# Edits to a minibinder against a DUF2203 domain-containing protein

The target is a DUF2203 domain-containing protein from an Acidobacteriota bacterium.

Target sequence: MAICEESQLDPESTKVRTFTLTEAQGLLGKVRALTEEAVKRTDKLSVDMQGLSQTDPAHVSAAKEFDEVIMAWTDKLRAMGLEVKGLWLVDFDNGEGYYCWKYPESTILHYHSYDEGFAGRIKIT

Starting binder sequence: MEFSLESMKKYLKELKKAFERAKKLKKEGKLDEETKEYLKDQIKTADIFIEVVFAKGKEENPEEFKNGKLYKEYEEKEKEAKEVIEEAEKLLQ

A model of the two together, with the target as the first chain:
Amino acid sequence: MAICEESQLDPESTKVRTFTLTEAQGLLGKVRALTEEAVKRTDKLSVDMQGLSQTDPAHVSAAKEFDEVIMAWTDKLRAMGLEVKGLWLVDFDNGEGYYCWKYPESTILHYHSYDEGFAGRIKIT
Amino acid sequence: MEFSLESMKKYLKELKKAFERAKKLKKEGKLDEETKEYLKDQIKTADIFIEVVFAKGKEENPEEFKNGKLYKEYEEKEKEAKEVIEEAEKLLQ
Repeated sequence: MAICEESQLDPESTKVRTFTLTEAQGLLGKVRALTEEAVKRTDKLSVDMQGLSQTDPAHVSAAKEFDEVIMAWTDKLRAMGLEVKGLWLVDFDNGEGYYCWKYPESTILHYHSYDEGFAGRIKIT
Repeated sequence: MEFSLESMKKYLKELKKAFERAKKLKKEGKLDEETKEYLKDQIKTADIFIEVVFAKGKEENPEEFKNGKLYKEYEEKEKEAKEVIEEAEKLLQ
């Protein structure tokens, strides 16, 4: 059961899913909800860390939990065929590049080519 | 997304780009709310990297932190990031 199961039995995990702008906008409600949950959890952890030295065990524990929340958020989005490029950045592959969404933007407003990455994103008008 | 020293270096470049763009546009009288908002978001992300990367790096690589080279590199990047954050916050006032 351990043999290449993910690469053979789950073609979505080995294929690049692509989205039209309409499809990406249609997913945005779910993406926003998942992101908002992670934002709420990490905002609390950030507050917990503010009063502590970075060497305090409670700070170290909160930072570890922060990382775990982000990993879970990332994994959920990647299971939907999306790419996560940073906090709180979600990319929808459109076959030519990425439609870019950043929490808490109300709609998808930007895109960038595969080669330029987030730094080169431009507004869709 | 990964909280690592390599990611922090890459993100610091993004913060600097956002800051330089905002500074250029302000001089030209063209600084808009979208540019300000992006810079604010990069500042917040840099603050998070400082908090999380240092703690995670120390927990995962205690001997390399203890021996000073990796710790010094993290400290240098933290200082660099804080300097850019301070200047960027002044620009946004």

All structures and binding effects described here are predicted by computation and have not been measured.

## Step 1: A55L

The edit A55L, in the binder's second helix, is predicted to be damaging. Ala55 only grazes the target's His59, Val60 and Ala63, and with leucine there the binder has no reliable placement. The space probably suits a small side chain and cannot accommodate a branched, larger one. The starting design remains the current lead.

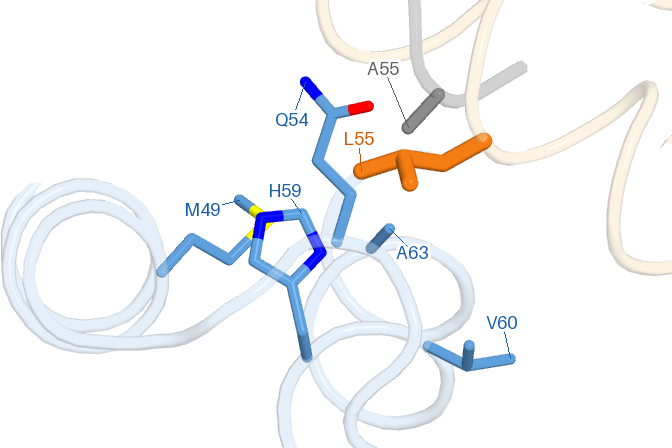
A55L beside target Met49, Gln54, His59, Val60 and Ala63, with the old side chain in gray, the new one in orange and target residues in blue. These views use one predicted model apiece and draw its polar contacts as dashes; some don't hold up in repeat predictions, and the text doesn't count them.

## Step 2: F3Y

With F3Y, in the binder's N-terminal loop, the modelled interface deteriorates. Phe3 rests against the target's helical Phe66 and Ile70, whereas the tyrosine variant yields no dependable complex. Tyrosine adds only a hydroxyl, which may be hard to fit or to hydrogen-bond on this nonpolar surface. Phe3 stays.

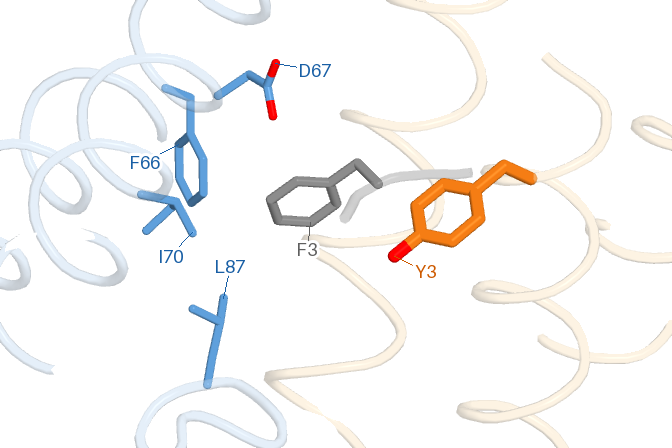
F3Y, laid onto the earlier design's pose, with target Phe66, Asp67, Ile70 and Leu87.

## Step 3: E59D

E59D, in the second helix, is predicted to be advantageous. Glu59 forms a salt bridge with the target's Lys64, and the shorter aspartate keeps it while also packing against target Val60. Elsewhere, the binder's Phe3 gains a backbone hydrogen bond to target Asp67, and its Glu51 packs against target Met49 and His59. Shortening the side chain without changing its charge plausibly allows a closer fit. This variant becomes the current lead.

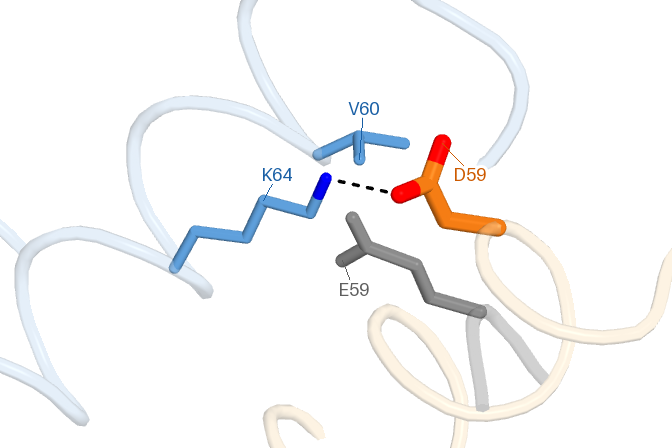
E59D with target Val60 and Lys64.

## Step 4: M1K

M1K, at the binder's N-terminus, is predicted to be very harmful. Met1 lies against the target's Ile70, Gly86 and Leu87, and its backbone hydrogen-bonds to target Thr74. With lysine, no convincing bound arrangement emerges. The two side chains are similarly long and flexible, so the likely problem is a charged tip in a largely hydrophobic site. The edit is dropped.

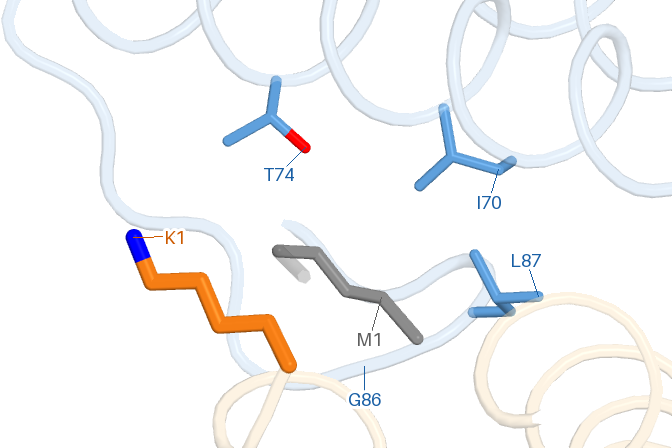
M1K, laid onto the earlier design's pose, with target Ile70, Thr74, Gly86 and Leu87.

## Step 5: M1S and F3H

Combining M1S and F3H in the N-terminal loop is expected to hurt. Met1 and Phe3 together cover the target from Phe66 and Ile70 to Leu87, but neither polar replacement holds a lasting contact. The binder shifts, bringing its Tyr11 onto target Gly86 and its Lys10 near the like-charged target Arg78. Lost hydrophobic packing is a reasonable explanation, although the share of each edit is unknown. Neither is kept.

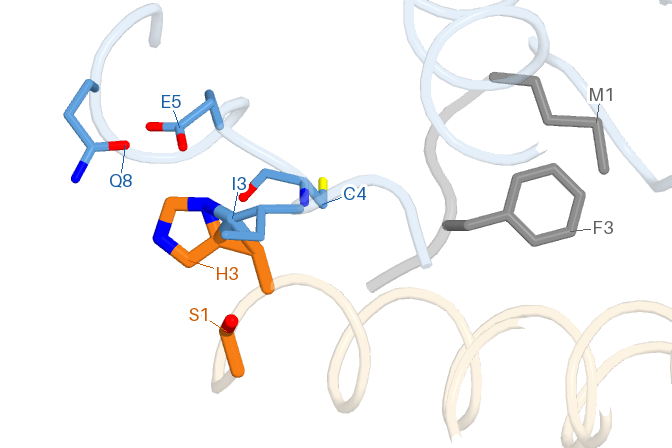
F3H and M1S, with the old binder laid onto the new pose, and target Ile3, Cys4, Glu5 and Gln8.

## Step 6: K77E

K77E, in the binder's fourth helix, is predicted to be tolerated, leaving the design about level with the current lead. Neither lysine nor glutamate makes sustained contact with the target, which fits the indifference to charge reversal. A hydrogen bond from binder Glu34 to target His110 disappears at no evident cost. The current lead retains Lys77.

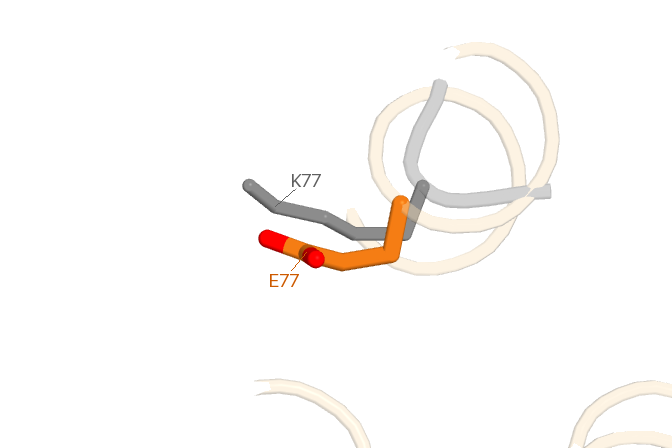
K77E, with no target residue close enough to be drawn.

## Step 7: M1T and Y11N

The modelled interface deteriorates when M1T is paired with Y11N in the first helix. Thr1 hydrogen-bonds to the target's Asp67, but gives up methionine's packing and its backbone bond to target Thr74, and the binder moves. Position 11 has no persistent contact before or after. A short polar residue probably cannot fill methionine's site, though a contribution from Y11N cannot be excluded. Both edits are discarded.

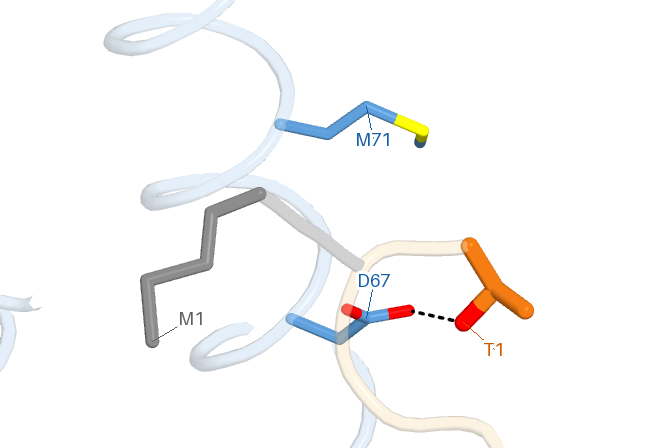
M1T, with the old binder laid onto the new pose, and target Asp67 and Met71.

## Step 8: F3Y and D59L

F3Y together with D59L is predicted to be severely damaging. In the current lead, Phe3 packs against the target's Phe66, Asp67 and Ile70, while Asp59 touches target Val60 and pairs with Lys64. The variant cannot be placed with confidence. F3Y is already unfavorable alone, and leucine cannot form a salt bridge, so the two losses may add up, but D59L is not tested separately. The current lead is unchanged.

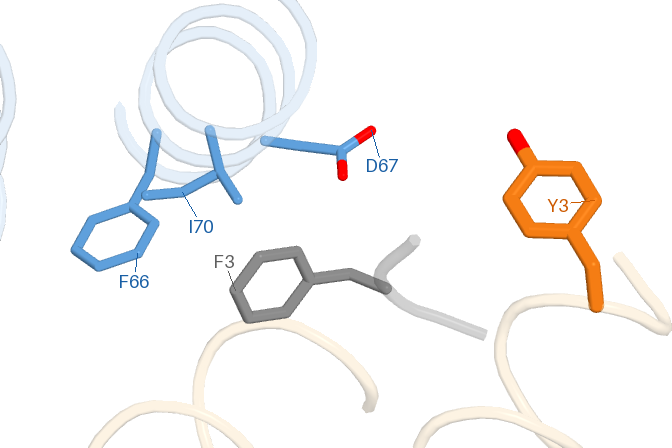
F3Y, laid onto the earlier design's pose, with target Phe66, Asp67 and Ile70.

## Step 9: L70E

L70E, in the fourth helix, is predicted to be helpful. Neither side chain engages the target steadily. The changes appear elsewhere: binder Glu2 packs against target Met71, binder Tyr11 meets target Gly86, and the hydrogen bond between binder Glu34 and target His110 is lost. The effect seems indirect, and the contacts do not show how it arises. Glu70 joins Asp59 in the current lead.

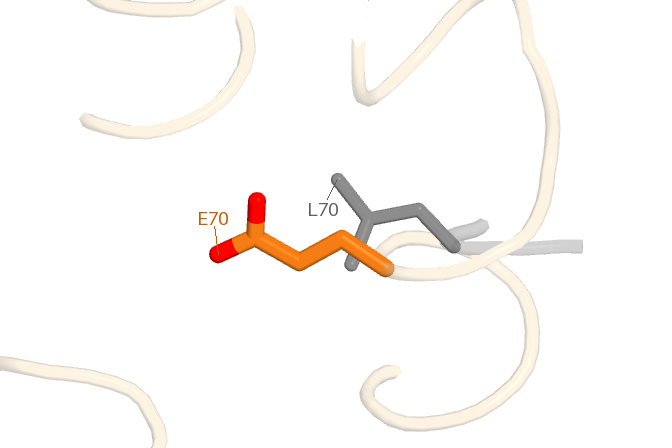
L70E, with no target residue close enough to be drawn.

## Step 10: E34M and F54A

E34M and F54A, both in the second helix, are together expected to hurt considerably. Glu34 forms a salt bridge with the target's Arg121, despite lying near the like-charged target Glu105, whereas Met34 merely packs against the arginine. Phe54 rests on target Gln54, a contact that alanine loses. The binder also shifts, and its Met1 leaves target Ile70, Thr74 and Gly86. Losing the charge pair, the aromatic ring or both may unsettle the wider interface. Neither edit is carried forward.

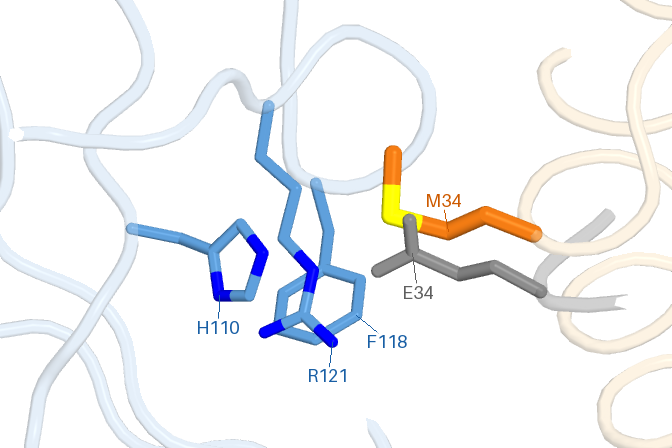
E34M with target His110, Phe118 and Arg121.

## Step 11: K44S

With K44S, in the second helix, the modelled interface deteriorates sharply. Position 44 has no stable target contact with either side chain, and the only loss noted is the packing of binder Glu2 on target Met71. That hardly explains so large an effect. Serine favors helices less than lysine does, so a weakened helix is one possibility. Lys44 is retained.

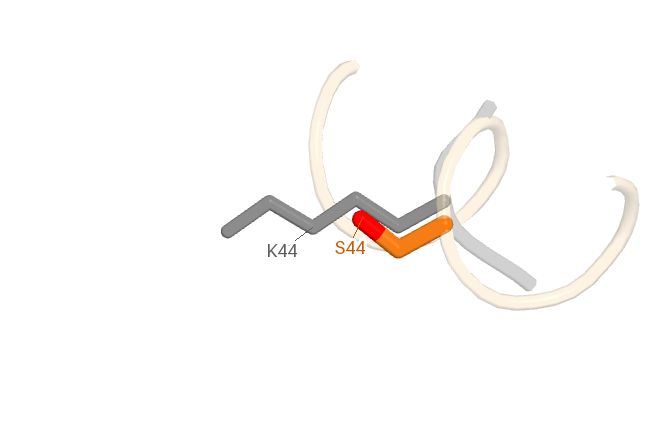
K44S, with no target residue close enough to be drawn.

## Step 12: K58Y and K77E

The pair K58Y and K77E is predicted to be advantageous. Lys58, in the second helix, only brushes the target's Thr55, while Tyr58 packs against both that loop residue and target Val60. Binder Phe54 also reaches Thr55, although the Glu2 contact with target Met71 and the Phe3 backbone bond to target Asp67 are lost.

Position 77 still has no steady contact, and K77E alone makes little difference on an earlier lead. The broad tyrosine ring is therefore the likelier source of the gain. Both edits enter the current lead.

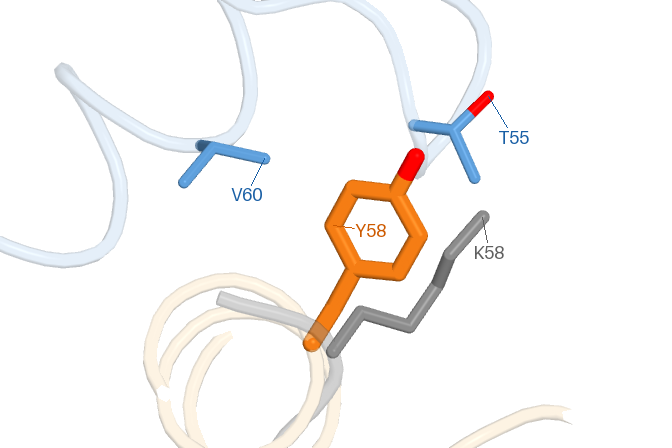
K58Y with target Thr55 and Val60.

## Step 13: M1N

M1N is predicted to be highly damaging. Asn1 makes only glancing contact with the target's Asp67, in place of methionine's hold on Ile70, Thr74, Gly86 and Leu87. Binder Glu2 now packs on target Ile70 and forms a salt bridge with Arg78, but binder Tyr11 comes away from target Lys85 and Gly86. The new charge pair apparently cannot make up for the lost packing. As with lysine, serine and threonine, a more polar residue seems a poor match for this site, and Met1 stays.

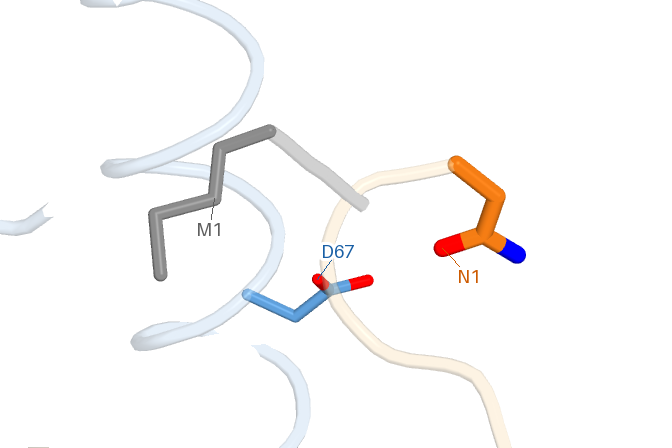
M1N, with the old binder laid onto the new pose, and target Asp67.

## Step 14: E51K

E51K, in the second helix, is predicted to be harmless, with no clear gain. Glu51 hydrogen-bonds to the target's Gln54 and His59 and packs against the histidine. Lys51 loses those bonds but lies against target Met49 and His59, while binder Ala55 settles onto target Val60. The added packing may offset the lost polar contacts, suggesting that a particular charge is not required here. The current lead keeps Glu51.

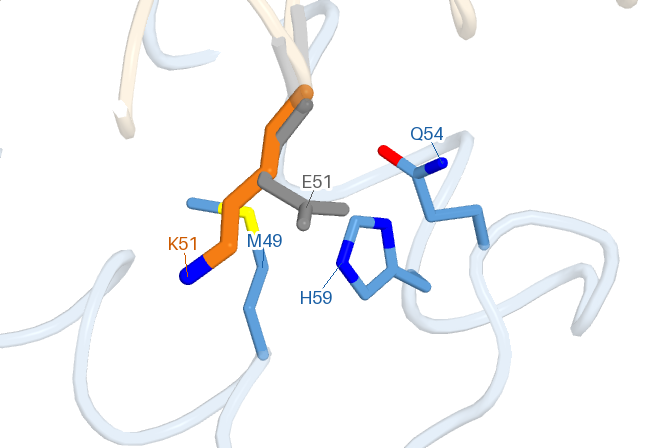
E51K with target Met49, Gln54 and His59.

## Step 15: V52A

V52A, also in the second helix, is expected to hurt badly. Val52 sits against Ala63, Phe66 and Asp67 on the target's helix, and the alanine variant has no well-defined binding position. Trimming valine's branches probably leaves a gap in the hydrophobic center of the interface. The edit is not adopted.

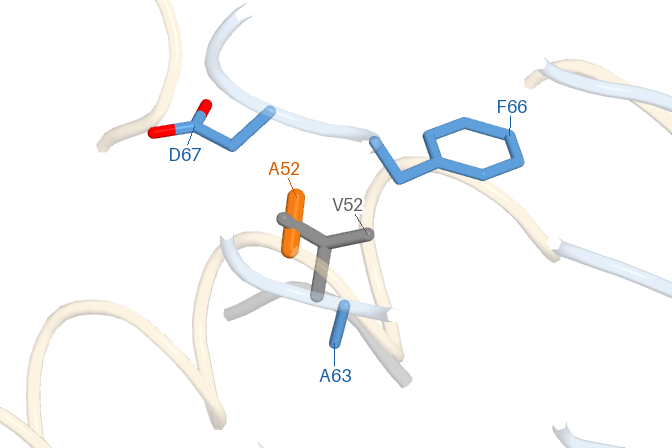
V52A with target Ala63, Phe66 and Asp67.

## Step 16: E51M and K56R

E51M combined with K56R, in the same helix, is predicted to be harmful. Met51 trades the hydrogen bonds to target Gln54 and His59 for packing on Met49 and His59. Arg56 preserves lysine's salt bridge to target Asp67 but no longer packs against it, and binder Val52 loses touch with target Ala63. Because Lys51 makes a similar trade without penalty, the bulkier arginine may be at fault, but neither edit is isolated. Both are set aside.

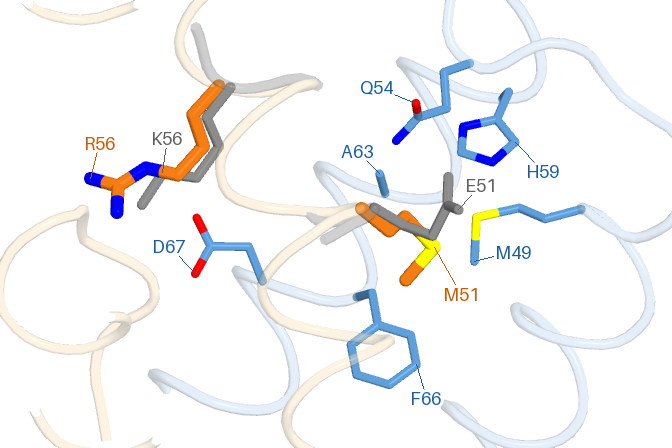
E51M and K56R with target Met49, Gln54, His59, Ala63, Phe66 and Asp67.

## The final design

The best design is the lead from step 12, carrying K58Y, E59D, L70E and K77E. Its modelled interface is confidently placed and much improved over the start.

Final binder sequence: MEFSLESMKKYLKELKKAFERAKKLKKEGKLDEETKEYLKDQIKTADIFIEVVFAKGYDENPEEFKNGKEYKEYEEEEKEAKEVIEEAEKLLQ

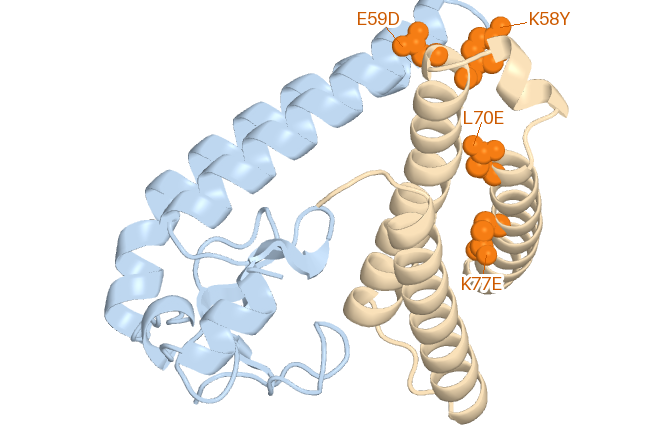
The whole final complex, with the target in pale blue, the binder in pale orange and side chains that differ from the start as orange spheres.

## What the predictions favor

The predictions favor a hydrophobic center built around the target's Phe66 and Ile70. On the binder, this means methionine at position 1, reaching target Gly86 and Leu87, phenylalanine at 3 and valine at 52, with Ile48 also covering Phe66. Position 55 appears to need a small residue. Nearby, Tyr58 and Phe54 provide aromatic packing on the target's Thr55, with the tyrosine extending to Val60.

Complementary charges accompany this packing. A short acidic side chain at binder position 59 suits target Lys64, and lysine at 56 pairs with target Asp67. Binder Glu34 and Asp41 pair with target Arg121 and Lys102, while binder Tyr38 and Tyr11 rest on target Phe118 and Lys85–Gly86, although none of these is tested alone. Binder positions 51 and 77 accept either glutamate or lysine.

The predictions argue against polar or charged residues at position 1, an added hydroxyl at 3, a smaller side chain at 52 and extra bulk at 55. Positions without steady target contact also need care, since the modelled interface favors glutamate over leucine at 70 and strongly favors lysine over serine at 44.